The target is a sulfocyanin-like C-terminal domain-containing protein from Rhodobacter sp. SW2; sulfocyanins are blue copper proteins that carry electrons. Its binding site poses a mixed chemical problem. Greasy side chains, methionine and phenylalanine, lie close to a loop rich in glutamate, and a second loop brings proline, glycine and histidine. A binder must bury the oily part and answer the negative charge at the same time. The binder here is a nanobody, a single antibody domain that reaches its target mainly through three loops, CDR1, CDR2 and CDR3.

Nobody has measured how tightly any of these designs bind: the structures, like the rankings built on them, are computed predictions.

Target sequence: MTIVKRVFKYVLLPGALMAALAAPVLADTTVQAFLWDADQMENLATDLALGGTGDHSTAKFGVALSTDTVPAGKVTLAVTNMSENMFHEMLISPVPASGTLPLDPATGRVDEATGGSLGEVAEIEPGAKGTLTVDLTPGQYVVYCNLPGHWNAGMWSVLTVK

Starting nanobody sequence: QVQLQESGGGLVQAGGSLRLSCAASGITISGYYLAWYRQTPGKQRERIAIISPRGRTDYVDSVKGRFTISRDDAKNTMYLQMNSLIPEDTAVYYCNLISENPFIDDNFWGRGTQVTVSS

Structure prediction before any mutation:
Amino acid sequence: MTIVKRVFKYVLLPGALMAALAAPVLADTTVQAFLWDADQMENLATDLALGGTGDHSTAKFGVALSTDTVPAGKVTLAVTNMSENMFHEMLISPVPASGTLPLDPATGRVDEATGGSLGEVAEIEPGAKGTLTVDLTPGQYVVYCNLPGHWNAGMWSVLTVK
Amino acid sequence: QVQLQESGGGLVQAGGSLRLSCAASGITISGYYLAWYRQTPGKQRERIAIISPRGRTDYVDSVKGRFTISRDDAKNTMYLQMNSLIPEDTAVYYCNLISENPFIDDNFWGRGTQVTVSS
């Protein structure tokens, strides 16, 4: 009487079965940006990074971010102009080694030839939205409006890229 | 002295067209938002169209597709082309200049021009 020697062995070679695709992932990071006038500041969500190093109690305009820190890579800035009656814009520039952007005191604008802008959503109508996608290396960046006098009115925020 | 002078108002049949002009003197319109407002008796003045210093435009829904704001900075003048007019467009129309710089407290108004649309 010969015992049937068929043992079903589960071969522990799970690696041969999982052609699980290692997803090639550079997932984009999305940052919400809100361009606000002082009379709408009370309508902002309380968990936003309000930006600026100035006295926000006297600021006329501002940029609020959903986060002030992101990983390096592709970043999408999704901007909303919350103003009821002002056009605004959104630029992003690296913070230079000097620690400040080169403002022209006569206009209150960053000099566009030397300001190092990585991209722009040009003049955004009241209540309108826009998007900007940029590749960011580690460092500090400023998100700002470059309409005349808006920077000095408080319309900037720092974004840290790690 | 800054002056804004509207022209081109008047009486027009429903379905007709008018072109309003606003000529500025004593100021250069570069760097200003230019807007048209209208007012009917007993109502608040309503901004119906605006154009930025760079030519970006916005309109209230009631005039979209019928009205066109434009600017000619070389002639120091802005315009409102009004097509497919309806009796509800009857109002006094005002031109307005406001600086895009919040530290420049310039806000100038024209005297207004009557537009009357008859059925």

Residues are numbered sequentially along each chain as shown, not by an antibody scheme.

In the starting model, the binder's Y33 (CDR1) and I50 (CDR2) covered the target's greasy patch at M86 and F87. Its R54 and R56 (CDR2) formed salt bridges with the target's E123 and E125. Its P102 and F103 (CDR3) reached a separate patch that included K60 and A153. Each trial below changed the running best, which at first was this starting design.

## Trial 1: S99D

Computed for S99D: weaker binding to the target. The running best stayed as it was. S99 sits in CDR3 and had no steady contact with the target. With aspartate there, the model no longer settled on a reliable placement of the binder. The swap added a negative charge, but the contacts do not explain why that mattered here.

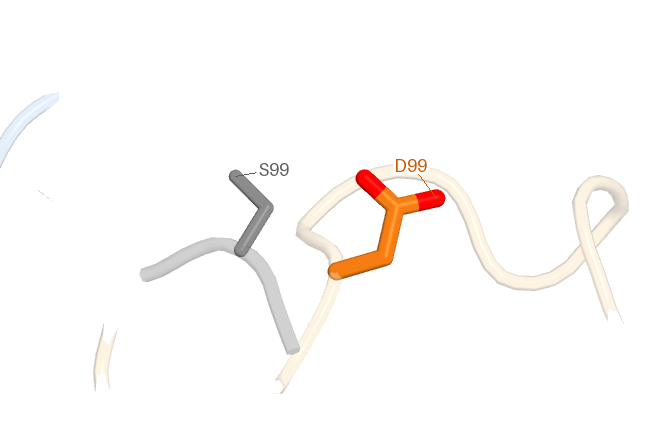
Close-up of S99D laid onto the earlier design's pose, with the old side chain gray, the new one orange and no target residue close enough to be drawn. Dashes in these pictures mark polar contacts in a single prediction; only those that persist from model to model count as bonds in the text.

## Trial 2: R54G

The modeled complex suggests that R54G, versus the running best, loosens binding to the target, so the swap was dropped. In CDR2, the binder's R54 lay against the target's E123 and formed a salt bridge with it. Glycine has no side chain with which to do either, and the predicted pose became uncertain. The likely reason is the loss of a positive charge facing a negative one.

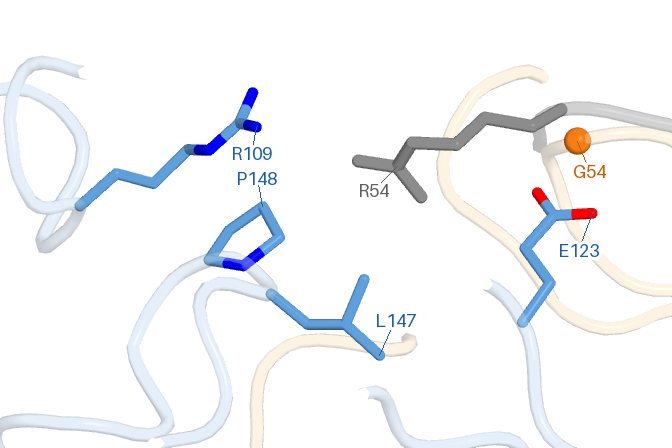
Close-up of R54G, with the target's R109, E123, L147 and P148 drawn.

## Trial 3: R54M

The R54M variant was a drop: it was predicted to bind the target worse. The running best kept its arginine. Methionine is long and flexible, so this swap restored much of the bulk that glycine lacked, but not the charge. Again the model gave no dependable pose. A neutral side chain cannot form the salt bridge to the target's E123, which probably accounts for at least part of the loss.

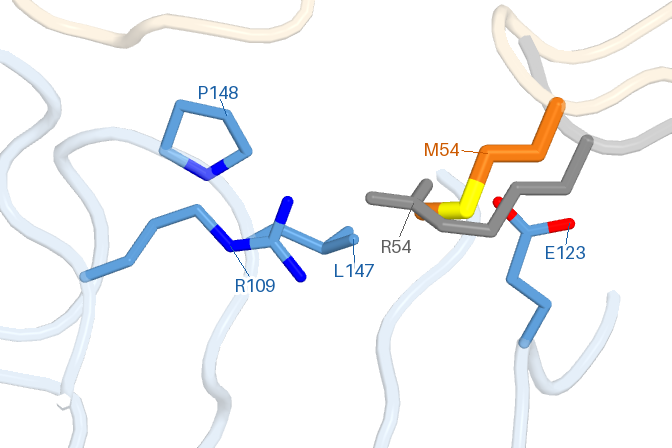
Close-up of R54M, with the target's R109, E123, L147 and P148 drawn.

## Trial 4: Y33F

The Y33F variant was built from the running best. Toward the target, it was predicted to be the weaker binder, and it was not carried forward. The binder's Y33, in CDR1, packed against the target's M86 and F87, and its side chain hydrogen-bonded to the backbone of F87. Phenylalanine keeps the aromatic ring but lacks the hydroxyl, so it cannot make that bond. Whether the missing bond caused the drop is unclear, because the variant's own pose was not reliable enough to read.

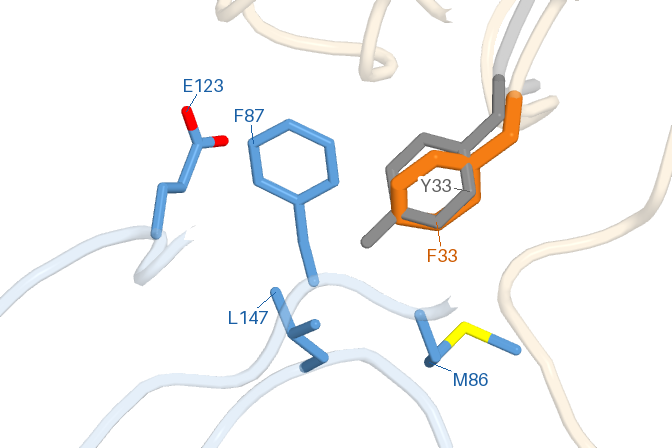
Close-up of Y33F, with the target's M86, F87, E123 and L147 drawn.

## Trial 5: E100S

Computed for E100S: weaker binding to the target. The running best was unchanged. E100 is in CDR3, where it packed on the target's P148 while its backbone hydrogen-bonded to the target's H150. Serine still has a backbone, so that bond was not ruled out in principle. Its side chain is shorter and uncharged, however, and may have left P148 less well covered. With no trustworthy pose for the variant, this remains a tentative reading.

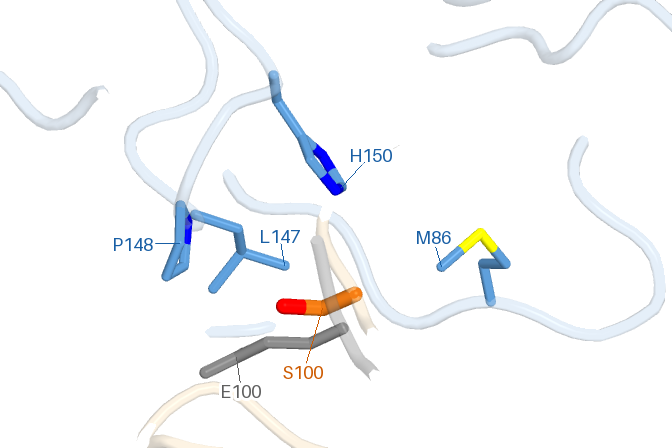
Close-up of E100S, with the target's M86, L147, P148 and H150 drawn.

## Trial 6: P102E

The modeled complex suggests that P102E, versus the running best, loosens binding to the target. It was set aside. The binder's P102, in CDR3, touched a broad stretch of the target: K60, F61, G149, H150 and A153. Glutamate replaced a compact, nonpolar ring with a longer, charged chain, and the model lost confidence in the arrangement. A likely factor is the poor match between a charged group and the nonpolar part of this surface, even with the target's K60 nearby.

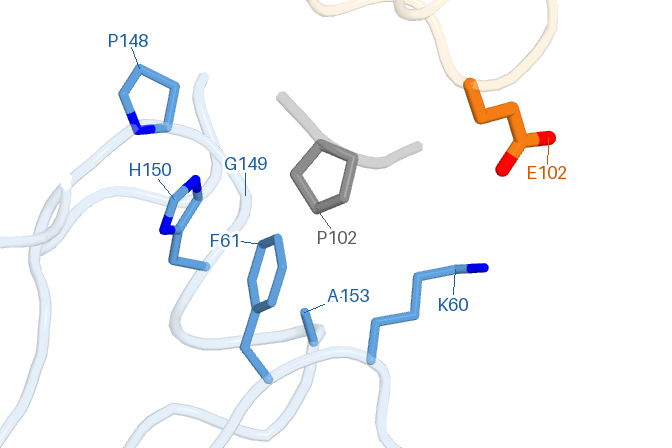
Close-up of P102E laid onto the earlier design's pose, with the target's K60, F61, P148, G149, H150 and A153 drawn.

## Trial 7: P102Y

The P102Y variant was a drop: it was predicted to bind the target worse, and proline stayed in the running best. The same five target residues were at stake, this time with a large aromatic side chain in place of a charged one. No reliable pose came back. Tyrosine is much bulkier than proline, so crowding is a plausible reason, though the model does not show it directly.

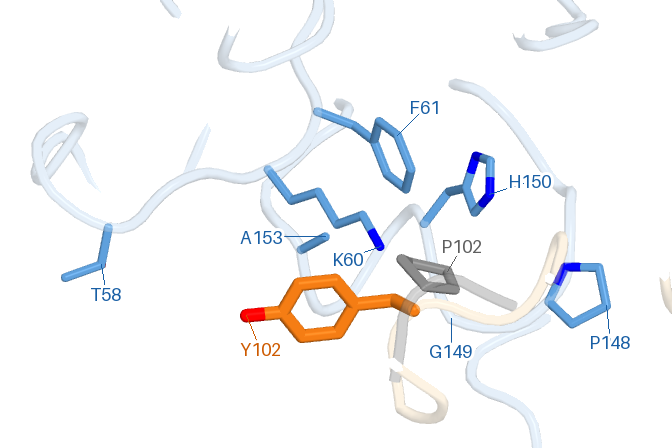
Close-up of P102Y, with the target's T58, K60, F61, P148, G149, H150 and A153 drawn.

## Trial 8: N101M

The N101M variant was built from the running best. Toward the target, it was predicted to be the weaker binder, so N101 was kept. This CDR3 residue only grazed the target's P148 and G149. Methionine offered a longer, greasier side chain, yet the predicted interface became unreliable. The old contacts were too slight to explain the result.

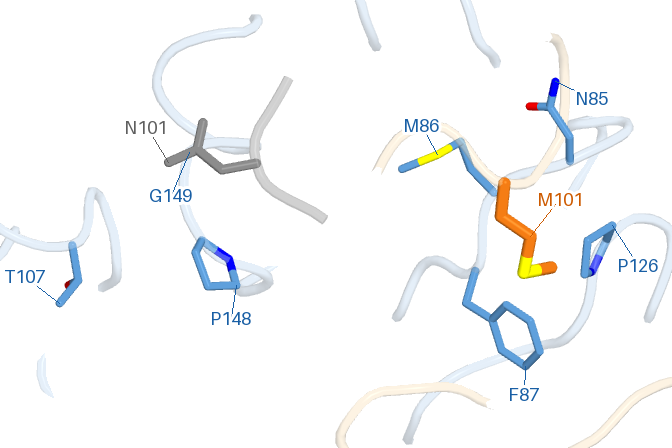
Close-up of N101M laid onto the earlier design's pose, with the target's N85, M86, F87, T107, P126, P148 and G149 drawn.

## Trial 9: L34V

Computed for L34V: tighter binding to the target. The swap was carried forward, making the running best the starting design plus L34V. Residue 34, in CDR1, had no steady contact with the target either before or after. The visible change lay elsewhere: the binder's framework residue R47 gained a hydrogen bond to the target's N85. Valine is slightly smaller than leucine, so a small internal adjustment may have helped, but the contacts do not prove that link.

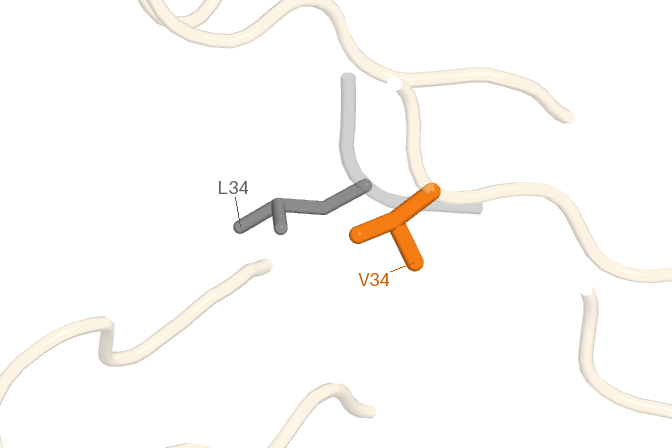
Close-up of L34V, with no target residue close enough to be drawn.

## Trial 10: P102N

The modeled complex suggests that P102N, versus the running best, loosens binding to the target, and by a large margin. The swap was rejected. Proline at this position was still touching the target's K60, F61, G149, H150 and A153. Asparagine is not much larger, but it is polar, and no dependable pose survived. Exchanging a nonpolar side chain for a polar one probably suited this contact poorly.

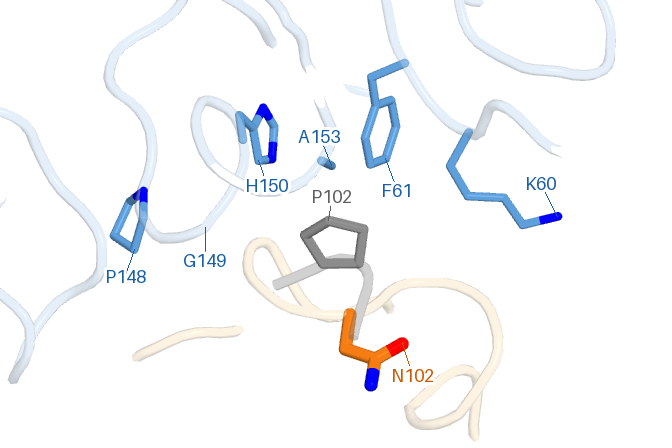
Close-up of P102N, with the target's K60, F61, P148, G149, H150 and A153 drawn.

## Trial 11: S52D

The S52D variant was a drop: it was predicted to bind the target far worse. The running best kept S52. This CDR2 serine packed on the target's F87 and hydrogen-bonded to the target's E123. Aspartate brought a negative charge to a spot already facing a glutamate, and confidence in the pose was lost. Repulsion between like charges is the likely reason.

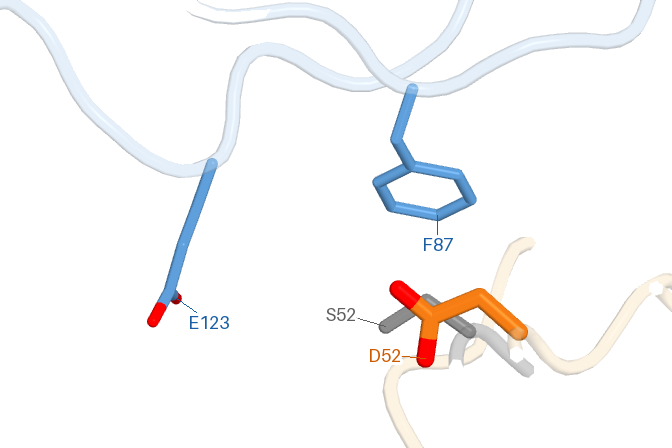
Close-up of S52D, with the target's F87 and E123 drawn.

## Trial 12: P102L

The P102L variant was built from the running best. Toward the target, it was predicted to be much the weaker binder, and P102 stayed. Leucine is nonpolar, as proline is, so greasiness alone did not preserve the contacts with the target's K60, F61, G149, H150 and A153. Leucine is also bulkier and lacks proline's rigid ring, and either difference could matter. The uncertain pose does not say which.

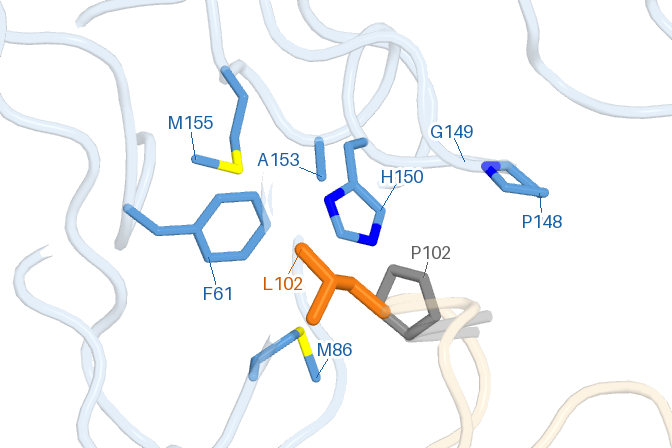
Close-up of P102L, with the target's F61, M86, P148, G149, H150, A153 and M155 drawn.

## Trial 13: Y33L

Computed for Y33L: tighter binding to the target. The running best now carried L34V and Y33L. The binder's L33 still packed on the target's M86 and F87, but the side-chain hydrogen bond to the backbone of F87 was gone. In CDR3, E100 no longer packed on P148, nor P102 on H150. The gain therefore came despite fewer listed contacts. A compact, nonpolar side chain may simply suit the M86 and F87 patch. The result also shows that the tyrosine's hydrogen bond was not essential, so its loss cannot by itself explain the earlier result for Y33F.

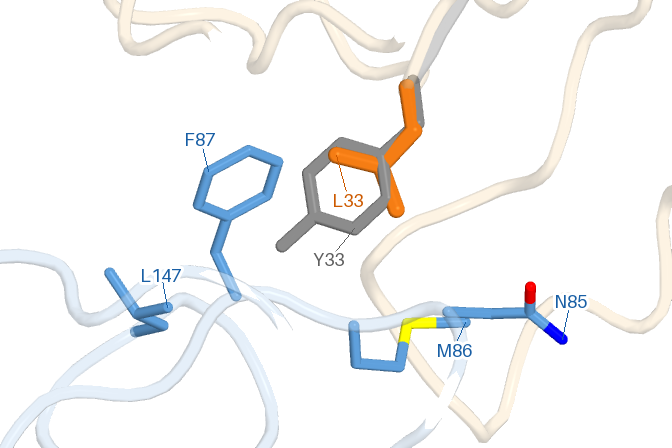
Close-up of Y33L, with the target's N85, M86, F87 and L147 drawn.

## Trial 14: S99T

The modeled complex suggests that S99T, versus the running best, loosens binding to the target, and strongly so. It was not kept. In the running best, the binder's S99 made only a marginal contact with the target's M86. Threonine is just a little larger and stays polar, yet the model could not place the variant with confidence. So slight a contact does not explain so large a predicted loss.

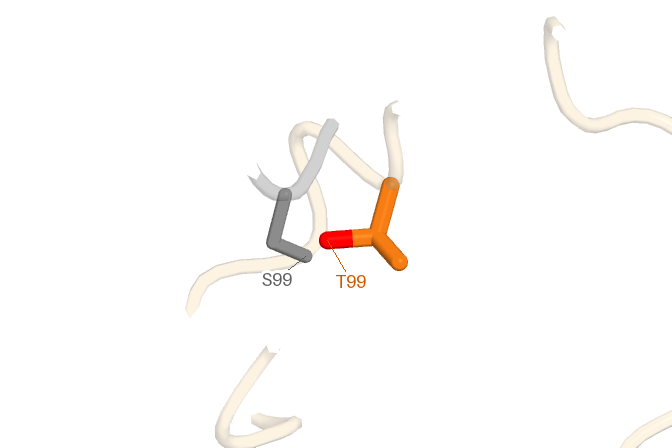
Close-up of S99T, with no target residue close enough to be drawn.

## Trial 15: P102M

The P102M variant was a drop: it was predicted to bind the target far worse. Proline remained in the running best, where it now packed only on the target's K60 and F61. Methionine is nonpolar but long and flexible, and the pose again became unreliable. As with leucine, a greasy character was not enough; proline's small, rigid shape may be what this spot needs.

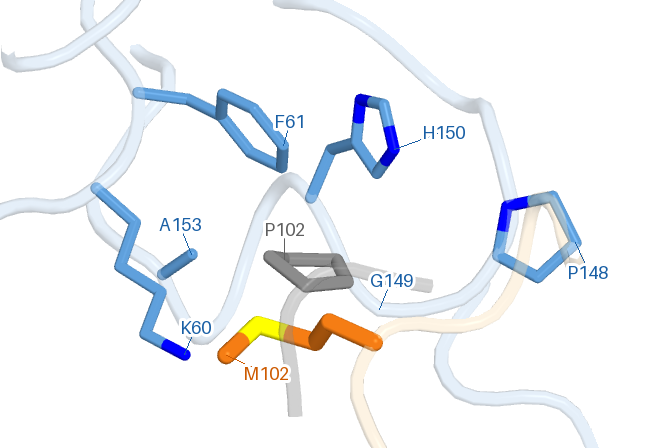
Close-up of P102M, with the target's K60, F61, P148, G149, H150 and A153 drawn.

## Trial 16: D58S

The D58S variant was built from the running best. Toward the target, it was predicted to be the stronger binder, and it became the new running best, with L34V, Y33L and D58S together. The binder's D58, in CDR2, had packed against the target's E125, placing two negative charges side by side. S58 kept the packing and added a hydrogen bond to E125. Relief of charge repulsion, along with the new bond, probably explains the gain.

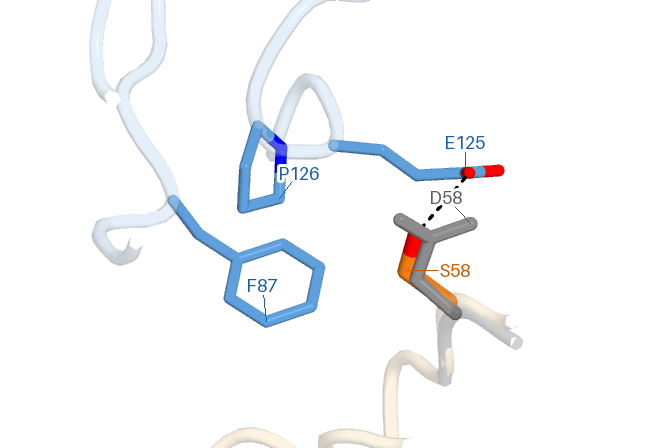
Close-up of D58S, with the target's F87, E125 and P126 drawn.

## Trial 17: L33E

Computed for L33E: weaker binding to the target. The running best kept L33. Here the contacts could be compared. E33 still packed on the target's M86 and gained a side-chain hydrogen bond to the backbone of F87, but it no longer packed on F87. In CDR3, P102 gained packing on G149, while I98 lost its packing on M86. A charged side chain probably fits this greasy patch poorly, and the new hydrogen bond did not make up for it.

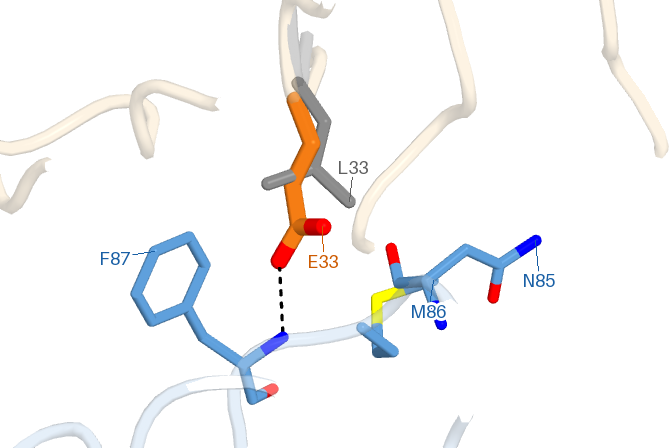
Close-up of L33E, with the target's N85, M86 and F87 drawn.

## The overall best

The best design was the starting nanobody with L34V, Y33L and D58S. It was predicted to bind far better than the start, through an interface modeled with confidence.

Final nanobody sequence: QVQLQESGGGLVQAGGSLRLSCAASGITISGYLVAWYRQTPGKQRERIAIISPRGRTSYVDSVKGRFTISRDDAKNTMYLQMNSLIPEDTAVYYCNLISENPFIDDNFWGRGTQVTVSS

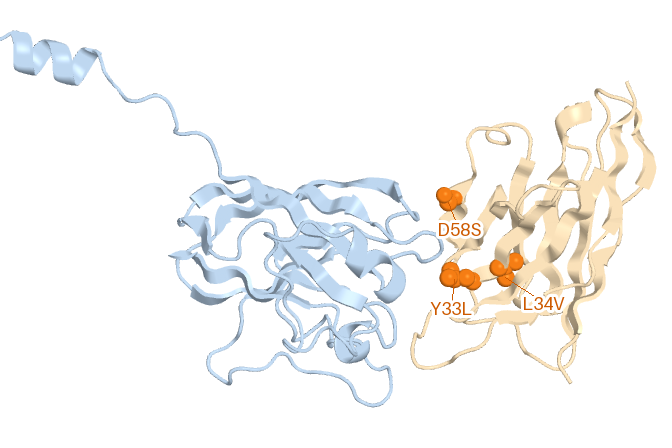
The whole final complex, with the target pale blue, the binder pale orange and the side chains that differ from the start shown as orange spheres.

## What this target wants from a binder

The predictions favor a binder that treats the site as two kinds of surface. On the greasy patch at the target's M86 and F87, position 33 did best with leucine. Tyrosine was workable, while phenylalanine and glutamate each ranked worse than the residue they replaced. Nonpolar character helps there, but it is not the whole story, since phenylalanine is nonpolar too. In the final model, I50 and I98 also cover this patch, though neither was varied.

Facing the target's E123 and E125, the predictions favor positive or small polar side chains. R54 should stay arginine, since both neutral replacements ranked worse. S52 should stay small and uncharged, and serine suits position 58 better than aspartate did. New acids are best avoided along this stretch. That is not a ban on acids everywhere: E100, beside the other loop, ranked better than serine.

In CDR3, P102 should stay proline. Acidic, polar, aromatic and flexible greasy replacements all lost ground, which points to its particular shape more than to any single property. S99 and N101 are also best left alone, although their contacts do not show why. Valine at position 34 is favored for an effect that appears to be indirect. R56 and F103 make contacts in the final model but were never varied, so their importance is still an inference.